# Reading a Heavy-Light Interface on a PqqD Family Protein

One arginine stands out on this target: it follows a short run of greasy strand residues, and it offers a binder positive charge, hydrogen bonds and a flat surface all at once. The target is a PqqD family protein from Microbacterium, and the binder is an antibody Fv. Every structure and every shift in binding here is a model's prediction, not a laboratory measurement.

Target sequence: MSIGVAPSVGVEIADDAVYAAALPDGPIIVLRDSAQLIWQEAVGRERDQAIAAIAGLTGEAEGAISGPFHAFVDELVALGLLRED

Starting binder, heavy then light: VH: QVQLVQSGGEVKKPGASVKVSCKASGYTFKTAFVSWVRQAPGQGLEWMGWIIERLRTTNYEQKFQGRVTMTTDTSTGTAYMELRSLTSDDTAVYYCARDDDGETGIDFLGNYGVWGQGTTVTVSS VL: DIQLTQSPDSLAVSLGERATINCKSSQSLSYSSPGKYWFAWYQQKPGQPPKLLIYWASTRQSGVPDRFSGSGSGTDFTLTISSLQAEDVAVYYCQQALDQTLTFGGGTKVDIK

Predicted complex (target, then binder):
Amino acid sequence: MSIGVAPSVGVEIADDAVYAAALPDGPIIVLRDSAQLIWQEAVGRERDQAIAAIAGLTGEAEGAISGPFHAFVDELVALGLLRED
Amino acid sequence: QVQLVQSGGEVKKPGASVKVSCKASGYTFKTAFVSWVRQAPGQGLEWMGWIIERLRTTNYEQKFQGRVTMTTDTSTGTAYMELRSLTSDDTAVYYCARDDDGETGIDFLGNYGVWGQGTTVTVSS
Amino acid sequence: DIQLTQSPDSLAVSLGERATINCKSSQSLSYSSPGKYWFAWYQQKPGQPPKLLIYWASTRQSGVPDRFSGSGSGTDFTLTISSLQAEDVAVYYCQQALDQTLTFGGGTKVDIK
């Protein structure tokens, strides 16, 4: 299952943050630091592929990334900002 | 720990303006929402609006449109709320607030985990 | 605009007994189903700023005692204090965060009977 931006969610990616908003006038979140990295590597990938990509970029072990990664995706899917196909 | 420290109380005459400051310690305001909420004596909480510097975006409650200006100074980590054309109905404690994003790096608009101590503004003739 | 109606306006509860506060929204506070609700509860004691208790309708903020719980779905939300303590005497506010304009309920004053 591939991770995507949920329907009717707008995203703006900046150097220092990702902004996601449920359009037209719904909830907004801002993602910085590790949360920004997780979002940017997750969208368009399956969970295992995203974890591997993050491990490659950070030098962290996949086992250390896996828990926080799954918690992040699960939470944002529950909030309606991400989806998995 | 994020802390929000606000400017001191003020006494104003009707028709004047007030500018309340809210200084963050431990965080920058650039990528974070800062919200302003007021509370008249004996009354409930009234949301006034929010600002996010990085997006150069403000959103004001309709009743304050045209009378309120929210700004930030990222060099000092300070948010400001200016309310113009004051009346006695504007007598209140003014709070700044934001999400306590802690270590996660996610800021949810409206989850006010961190509040300033409040600034009392009294409008009297 | 989303309206929040709290009930009751005030209530008195004996120490150690259950306090229940209700908040009704004029529209559903779920962005997606099944999702979390964009809804929070705050406690305010005299002379203090509000304190976040519950967010996403049922998630307890760090440091909030287990006797506080939030429940509900869609438009109907409840804050429960399972065993009222003296330090729980306060005004409680609900809040919605669905639509970028952040509406608070009118408040519920909780006192010891």

Numbering runs sequentially along each chain. The arginine is target R32, and in the starting complex heavy D101 forms a salt bridge with it. Nearby, heavy I106 packs on target L31, A35 and F72, while the backbones of heavy G105, D107 and L109 pair with target R32, V30 and I28. The light chain covers the loop from P24 to I28 and the helix end around L79. In each round, substitutions are made on the parent, the best design so far.

## Round 1: heavy F108P and light Q100R

Heavy F108, in CDR-H3, packs on target I29 and L79. Light Q100, in CDR-L3, packs on D25 and I28, and its side chain hydrogen-bonds to the backbone of G26. Does binding survive heavy F108P with light Q100R intact?

Result: Yes, and it is predicted to improve. Both substitutions enter the parent. Light R100 keeps the G26 bond and the I28 packing, while heavy P108 only grazes I28. Elsewhere, heavy R54 gains a salt bridge with target D15. Light R100 may help by placing positive charge in a loop that contains D25, but the pair is not separated, and the contacts don't explain why losing the phenylalanine is tolerated.

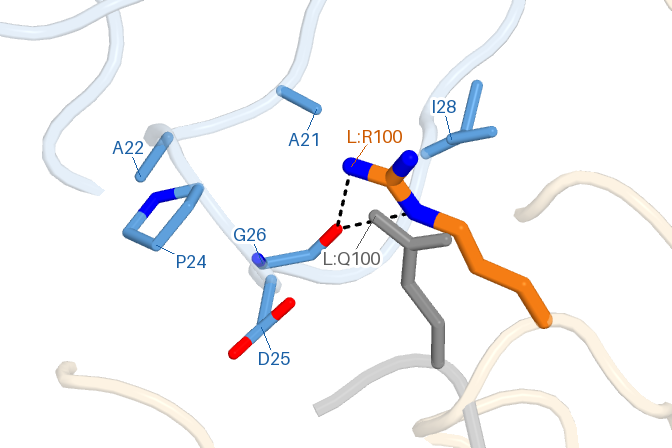
Close-up of light Q100R, with the old side chain in gray, the new one in orange and target A21, A22, P24, D25, G26 and I28 in blue. Dashes in these pictures mark polar contacts in a single prediction; a bond that most other predictions lack is treated as absent in the text.

## Round 2: heavy F33R and heavy D101N

Heavy F33, in CDR-H1, lightly touches target Y19 and R32. Heavy D101, in CDR-H3, now makes only slight contact with R32 and D33. Does this pair make the antibody a weaker binder of the target?

Result: Yes, much weaker, by prediction. The parent stays. The model finds no placement it trusts for either new residue, so there are no new contacts to read. One plausible cause is that heavy R33 brings positive charge towards target R32, though this round cannot separate it from D101N.

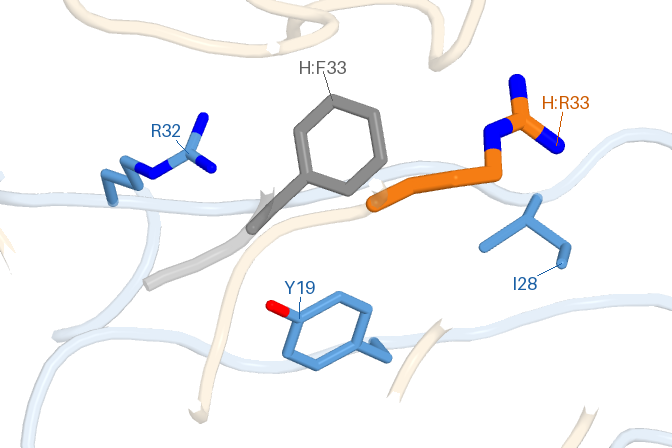
Close-up of heavy F33R with target Y19, I28 and R32.

## Round 3: light P34S and light W38F

Both residues sit in CDR-L1. Light P34 has no steady contact with the target; light W38 packs on P27, I28 and I29. I only have budget for variants that improve binding. Does this pair qualify?

Result: It qualifies; predicted binding goes up, and both substitutions join the parent. Light S34 now packs on target A78 and L79. Light F38 keeps P27 and I29 but gives up I28. Light R100 also adds a hydrogen bond to the backbone of P24. A smaller aromatic ring seems to be enough against P27, although the serine may deserve part of the credit.

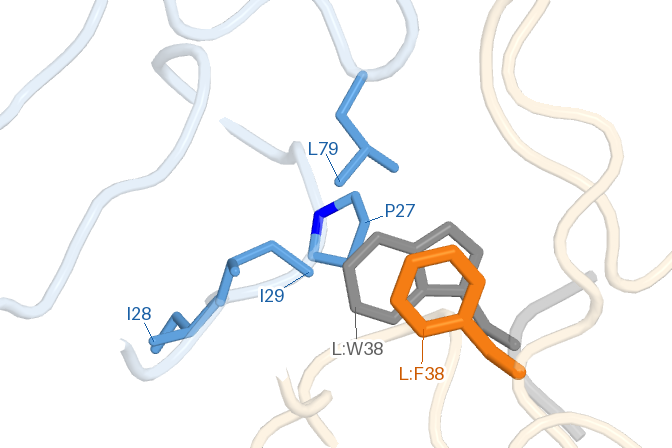
Close-up of light W38F with target P27, I28, I29 and L79.

## Round 4: heavy D100E and heavy G105E

Both lie in CDR-H3. Heavy D100 grazes target R32. Heavy G105 sits close to V30, L31, R32, A35 and F72 without packing firmly on any of them. Would you expect this pair to loosen the binder's hold on the target?

Result: Yes, it is expected to loosen badly, and the parent is kept. Heavy E105 pairs backbone to backbone with R32 and packs on D33, S34 and F72, while heavy E100 has no steady contact. The likely problem is repulsion, since E105 brings its negative charge close to that of D33.

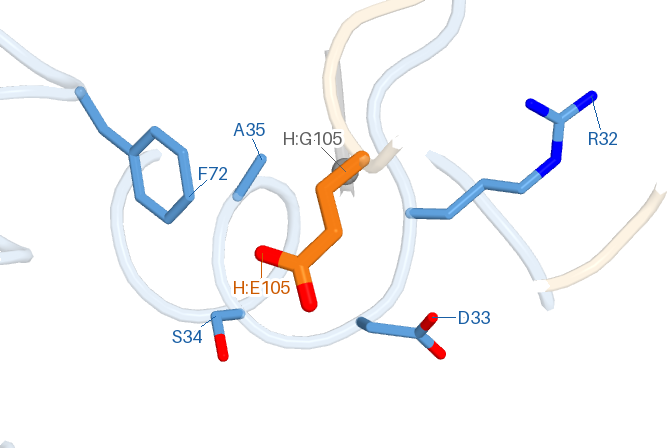
Close-up of heavy G105E with target R32, D33, S34, A35 and F72.

## Round 5: heavy P108E and light R100H

Heavy P108 brushes target I28 and I29. Light R100 packs on I28 and hydrogen-bonds to the backbones of P24 and G26. Does this pair strengthen or weaken the complex with the target?

Result: It weakens it, by a large predicted margin; the parent is unchanged. Heavy E108 still only brushes the two isoleucines. Light H100 packs on D25 and I28 and keeps the G26 bond, but loses the one to P24. Both changes look unhelpful: a negative charge beside greasy residues, and a shorter side chain with less reach along the loop.

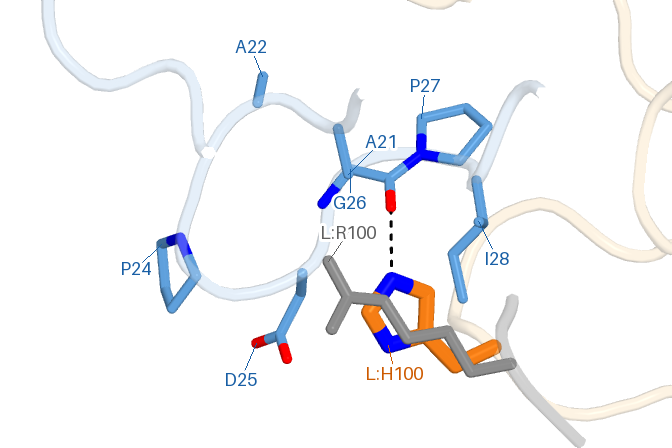
Close-up of light R100H with target A21, A22, P24, D25, G26, P27 and I28.

## Round 6: heavy L55K and light S32Y

Heavy L55, in CDR-H2, packs on target E12 and Y19. Light S32, in CDR-L1, hydrogen-bonds through its side chain to the backbone of A78. Does binding survive this pair intact?

Result: No, it is predicted to weaken, so neither substitution is kept. Heavy K55 gains a salt bridge with E12 but loses its packing on Y19. Light Y32 packs on L79 and G80 and gives up the A78 bond. The new charge pair apparently doesn't repay what is lost, though which substitution costs more is unknown.

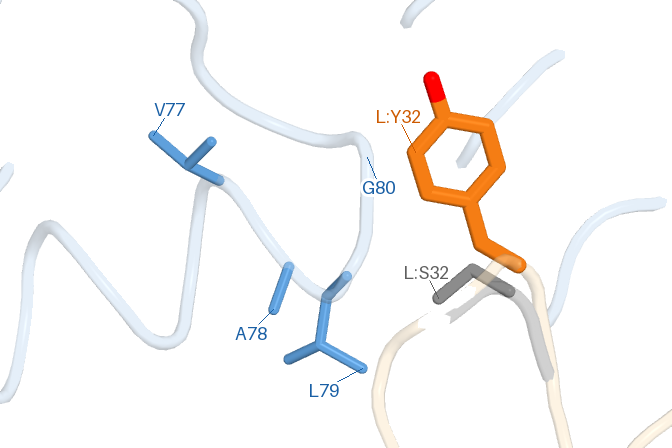
Close-up of light S32Y with target V77, A78, L79 and G80.

## Round 7: light F38Y and light L98K

Light F38 packs on target P27 and I29. Light L98, in CDR-L3, also packs on P27. Does this pair make the antibody a weaker binder of the target?

Result: Yes, far weaker in the model's view, and the parent stands. Light Y38 keeps both of its contacts. Light K98 only skims D25, G26 and P27. That makes the lysine the likelier culprit, because a charged chain suits a proline surface poorly, but the tyrosine is not cleared.

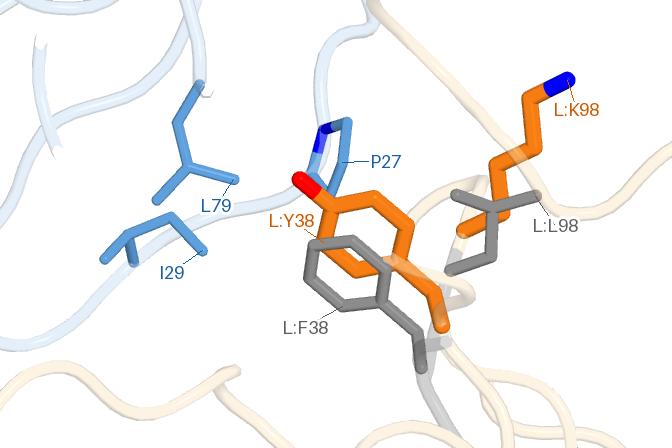
Close-up of light F38Y and light L98K with target P27, I29 and L79.

## Round 8: heavy I106W and heavy P108I

Heavy I106 packs on target L31, F72, E75 and L76, and heavy P108 brushes I28 and I29. I only have budget for variants that improve binding. Does this pair qualify?

Result: It doesn't; predicted binding falls steeply, and the parent remains. Heavy W106 touches I29, L31, F72, E75 and L79, and heavy I108 packs on I29. These contacts look fuller, so they don't explain the loss. Tryptophan's bulk may strain a pocket that isoleucine fits.

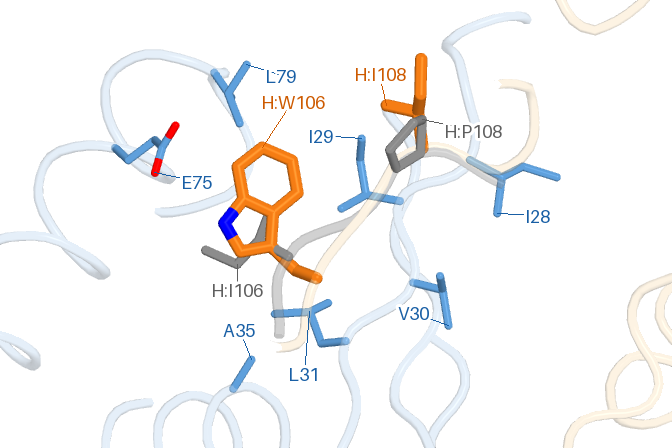
Close-up of heavy I106W and heavy P108I with target I28, I29, V30, L31, A35, E75 and L79.

## Round 9: heavy R54K and heavy L109K

Heavy R54, in CDR-H2, packs on target A14 and forms a salt bridge with D15. Heavy L109, in CDR-H3, packs on I28 and V30 and pairs with I28 through its backbone. Would you expect this pair to loosen the hold on the target?

Result: Yes, it is expected to loosen greatly; the parent is retained. Heavy K54 reproduces both old contacts. Heavy K109 keeps its I28 contacts but drops V30. Suspicion therefore falls on K109, which sets a positive charge among greasy residues.

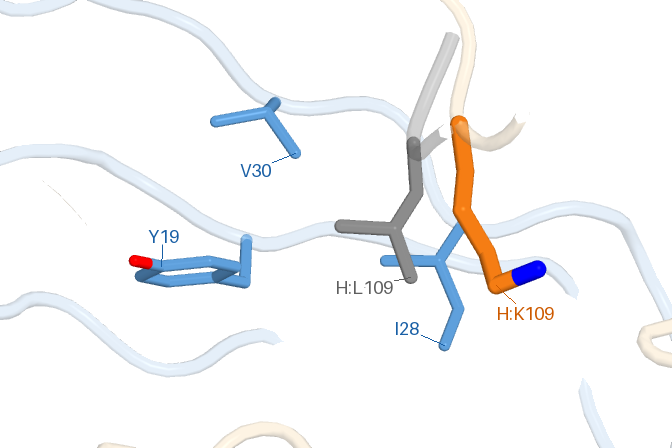
Close-up of heavy L109K with target Y19, I28 and V30.

## Round 10: light S33T and light L98V

Light S33, in CDR-L1, grazes target A78, and light L98 packs on P27. Does this pair strengthen or weaken the complex?

Result: It weakens it, according to the model, and the parent holds. Light T33 gains a side-chain hydrogen bond to the backbone of A78, yet light V98 merely skims D25, G26 and P27. Valine is smaller than leucine and probably covers P27 less well.

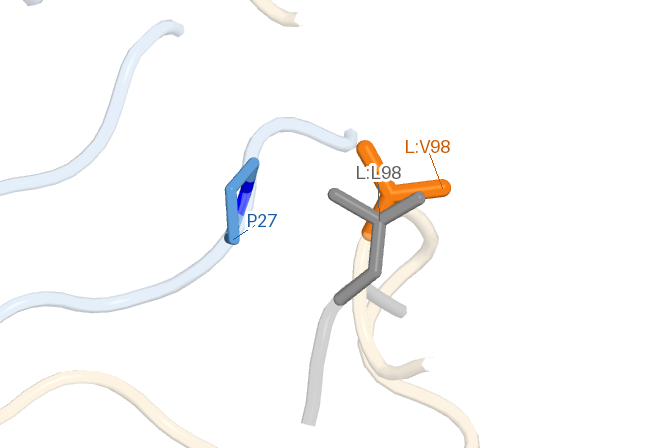
Close-up of light L98V with target P27.

## Round 11: heavy D101N and heavy Y112L

Heavy D101 grazes target R32, and heavy Y112, also in CDR-H3, has no steady contact. D101N has appeared before, beside F33R. Does binding survive the new pairing intact?

Result: Yes, and it is predicted to improve. Both substitutions join the parent. Neither new residue holds a steady contact, so the contacts offer no explanation. The result does shift suspicion for the earlier failure towards F33R.

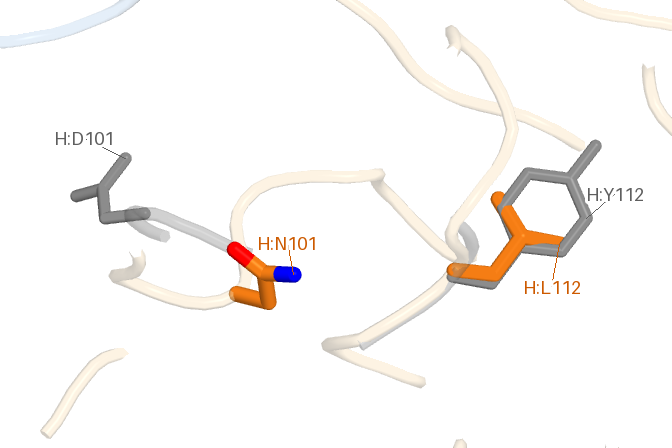
Close-up of heavy D101N and heavy Y112L, with the old binder laid onto the new pose and no target residue close enough to be drawn.

## Round 12: light Y31L and light R100K

Light Y31, in CDR-L1, packs on target G26 and P27. Light R100 packs on D25 and I28 and hydrogen-bonds to the backbones of P24 and G26. Does this pair make the antibody a weaker binder?

Result: Yes, weaker, by prediction; the parent carries on without them. Light L31 keeps only P27. Light K100 forms a salt bridge with D25 and keeps the P24 bond, but loses G26 and I28. Charge alone apparently doesn't replace arginine's broader set of contacts, though Y31L may contribute.

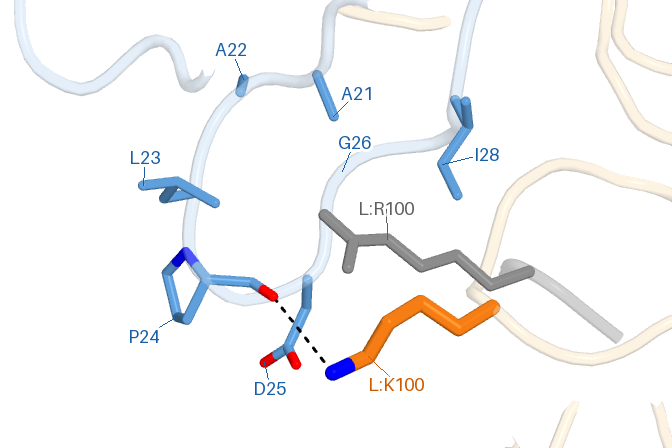
Close-up of light R100K with target A21, A22, L23, P24, D25, G26 and I28.

## Round 13: heavy G105Y and light Y31F

Heavy G105 grazes target V30, L31, R32 and A35, while light Y31 packs on G26 and P27. I only have budget for variants that improve binding. Does this pair qualify?

Result: It doesn't; predicted binding drops heavily, and the parent stays. Heavy Y105 packs on F72, and light F31 adds A22 to its old contacts. As with G105E, a large side chain at heavy 105 coincides with a severe loss, which suggests there is little room there.

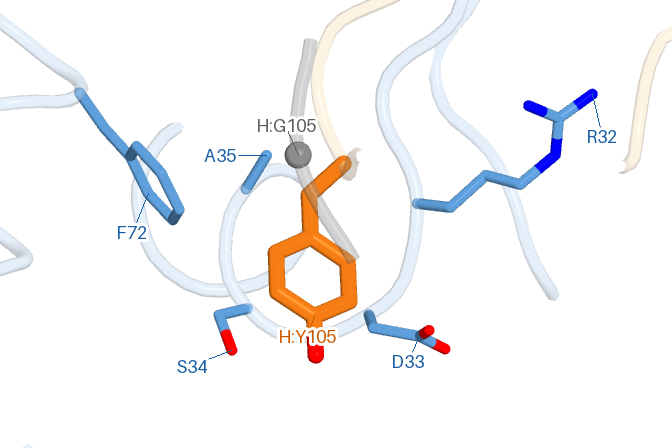
Close-up of heavy G105Y with target R32, D33, S34, A35 and F72.

## Round 14: heavy A32Y

Heavy A32, in CDR-H1, barely reaches target Y19. Would you expect this single substitution to loosen the hold on the target?

Result: No, the model expects it to tighten, and A32Y enters the parent. Heavy Y32 packs on target R32, and neighboring heavy T31 gains hydrogen bonds to that arginine. Heavy D99 loses its salt bridge with R32. An aromatic ring against an arginine is a favorable pairing, and it seems to outweigh that loss.

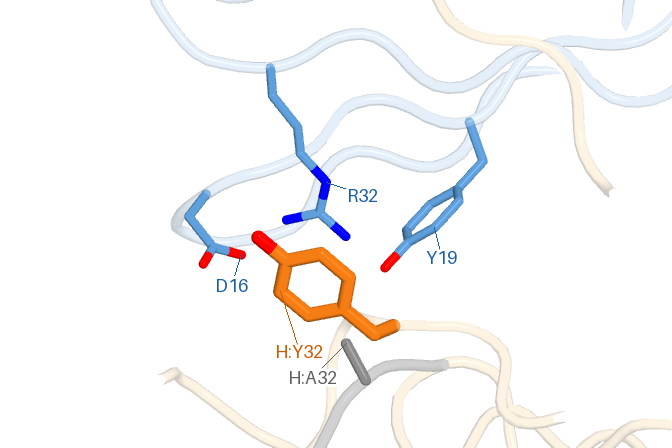
Close-up of heavy A32Y with target D16, Y19 and R32.

## Round 15: heavy K30S and light D99S

Heavy K30, in CDR-H1, and light D99, in CDR-L3, have no steady contact with the target. Does this pair strengthen or weaken the complex?

Result: It does neither, by prediction, and the parent is left as it was. Both serines also lack steady contacts, which fits a flat outcome.

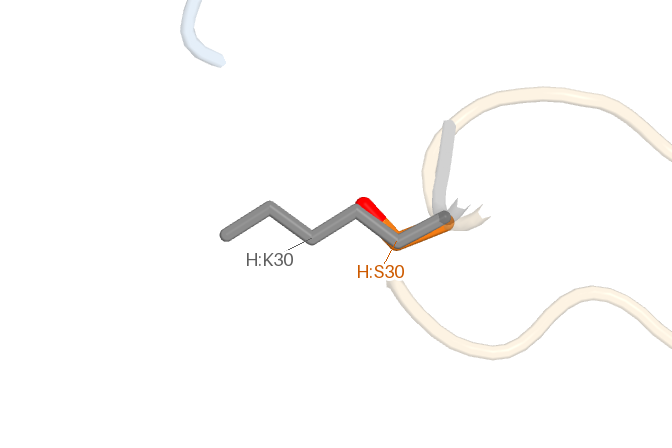
Close-up of heavy K30S, with no target residue close enough to be drawn.

## The design that stands at the end

The overall best is the parent completed by heavy A32Y. It is predicted to bind far better than the starting antibody.

Final binder, heavy then light: VH: QVQLVQSGGEVKKPGASVKVSCKASGYTFKTYFVSWVRQAPGQGLEWMGWIIERLRTTNYEQKFQGRVTMTTDTSTGTAYMELRSLTSDDTAVYYCARDDNGETGIDPLGNLGVWGQGTTVTVSS VL: DIQLTQSPDSLAVSLGERATINCKSSQSLSYSSSGKYFFAWYQQKPGQPPKLLIYWASTRQSGVPDRFSGSGSGTDFTLTISSLQAEDVAVYYCQQALDRTLTFGGGTKVDIK

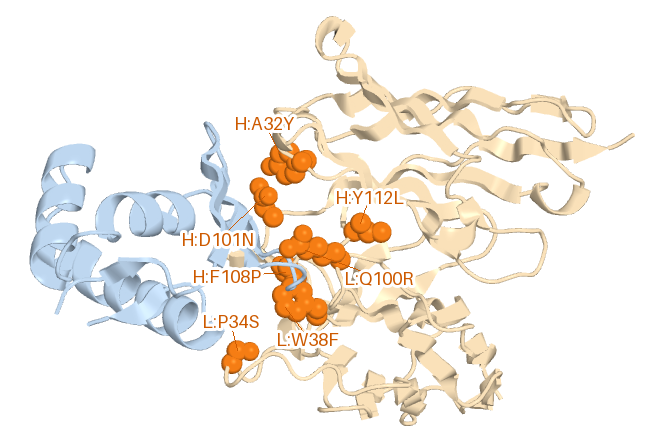
The whole final complex, with the target in pale blue, the binder in pale orange and the side chains that differ from the start as orange spheres.

## What this target wants from a binder

The predictions favor meeting target R32 with an aromatic side chain at heavy 32 and a small polar one at heavy 31. They don't require an acid at heavy 101, where asparagine is accepted and hydrogen-bonds to R32 in the final model.

Along the strand from I28 to R32, the favored CDR-H3 pairs through its backbone. Glycine looks best at heavy 105, since both larger replacements coincide with heavy losses. Isoleucine at 106 and leucine at 109 suit the greasy surroundings; tryptophan and lysine, respectively, came with large predicted losses, each alongside another substitution. Proline is the favored choice at heavy 108, and leucine at heavy 55 still packs on E12 and Y19.

For the light chain, the loop from P24 to I28 favors arginine at 100, which reaches two backbone positions; histidine and lysine each lose one. P27 favors leucine at 98 and phenylalanine at 38.

The main things to avoid are charge among the greasy residues, negative charge near D33, and bulk where the backbone pairs closely. Most substitutions were tested in pairs, so these remain leanings, not isolated effects.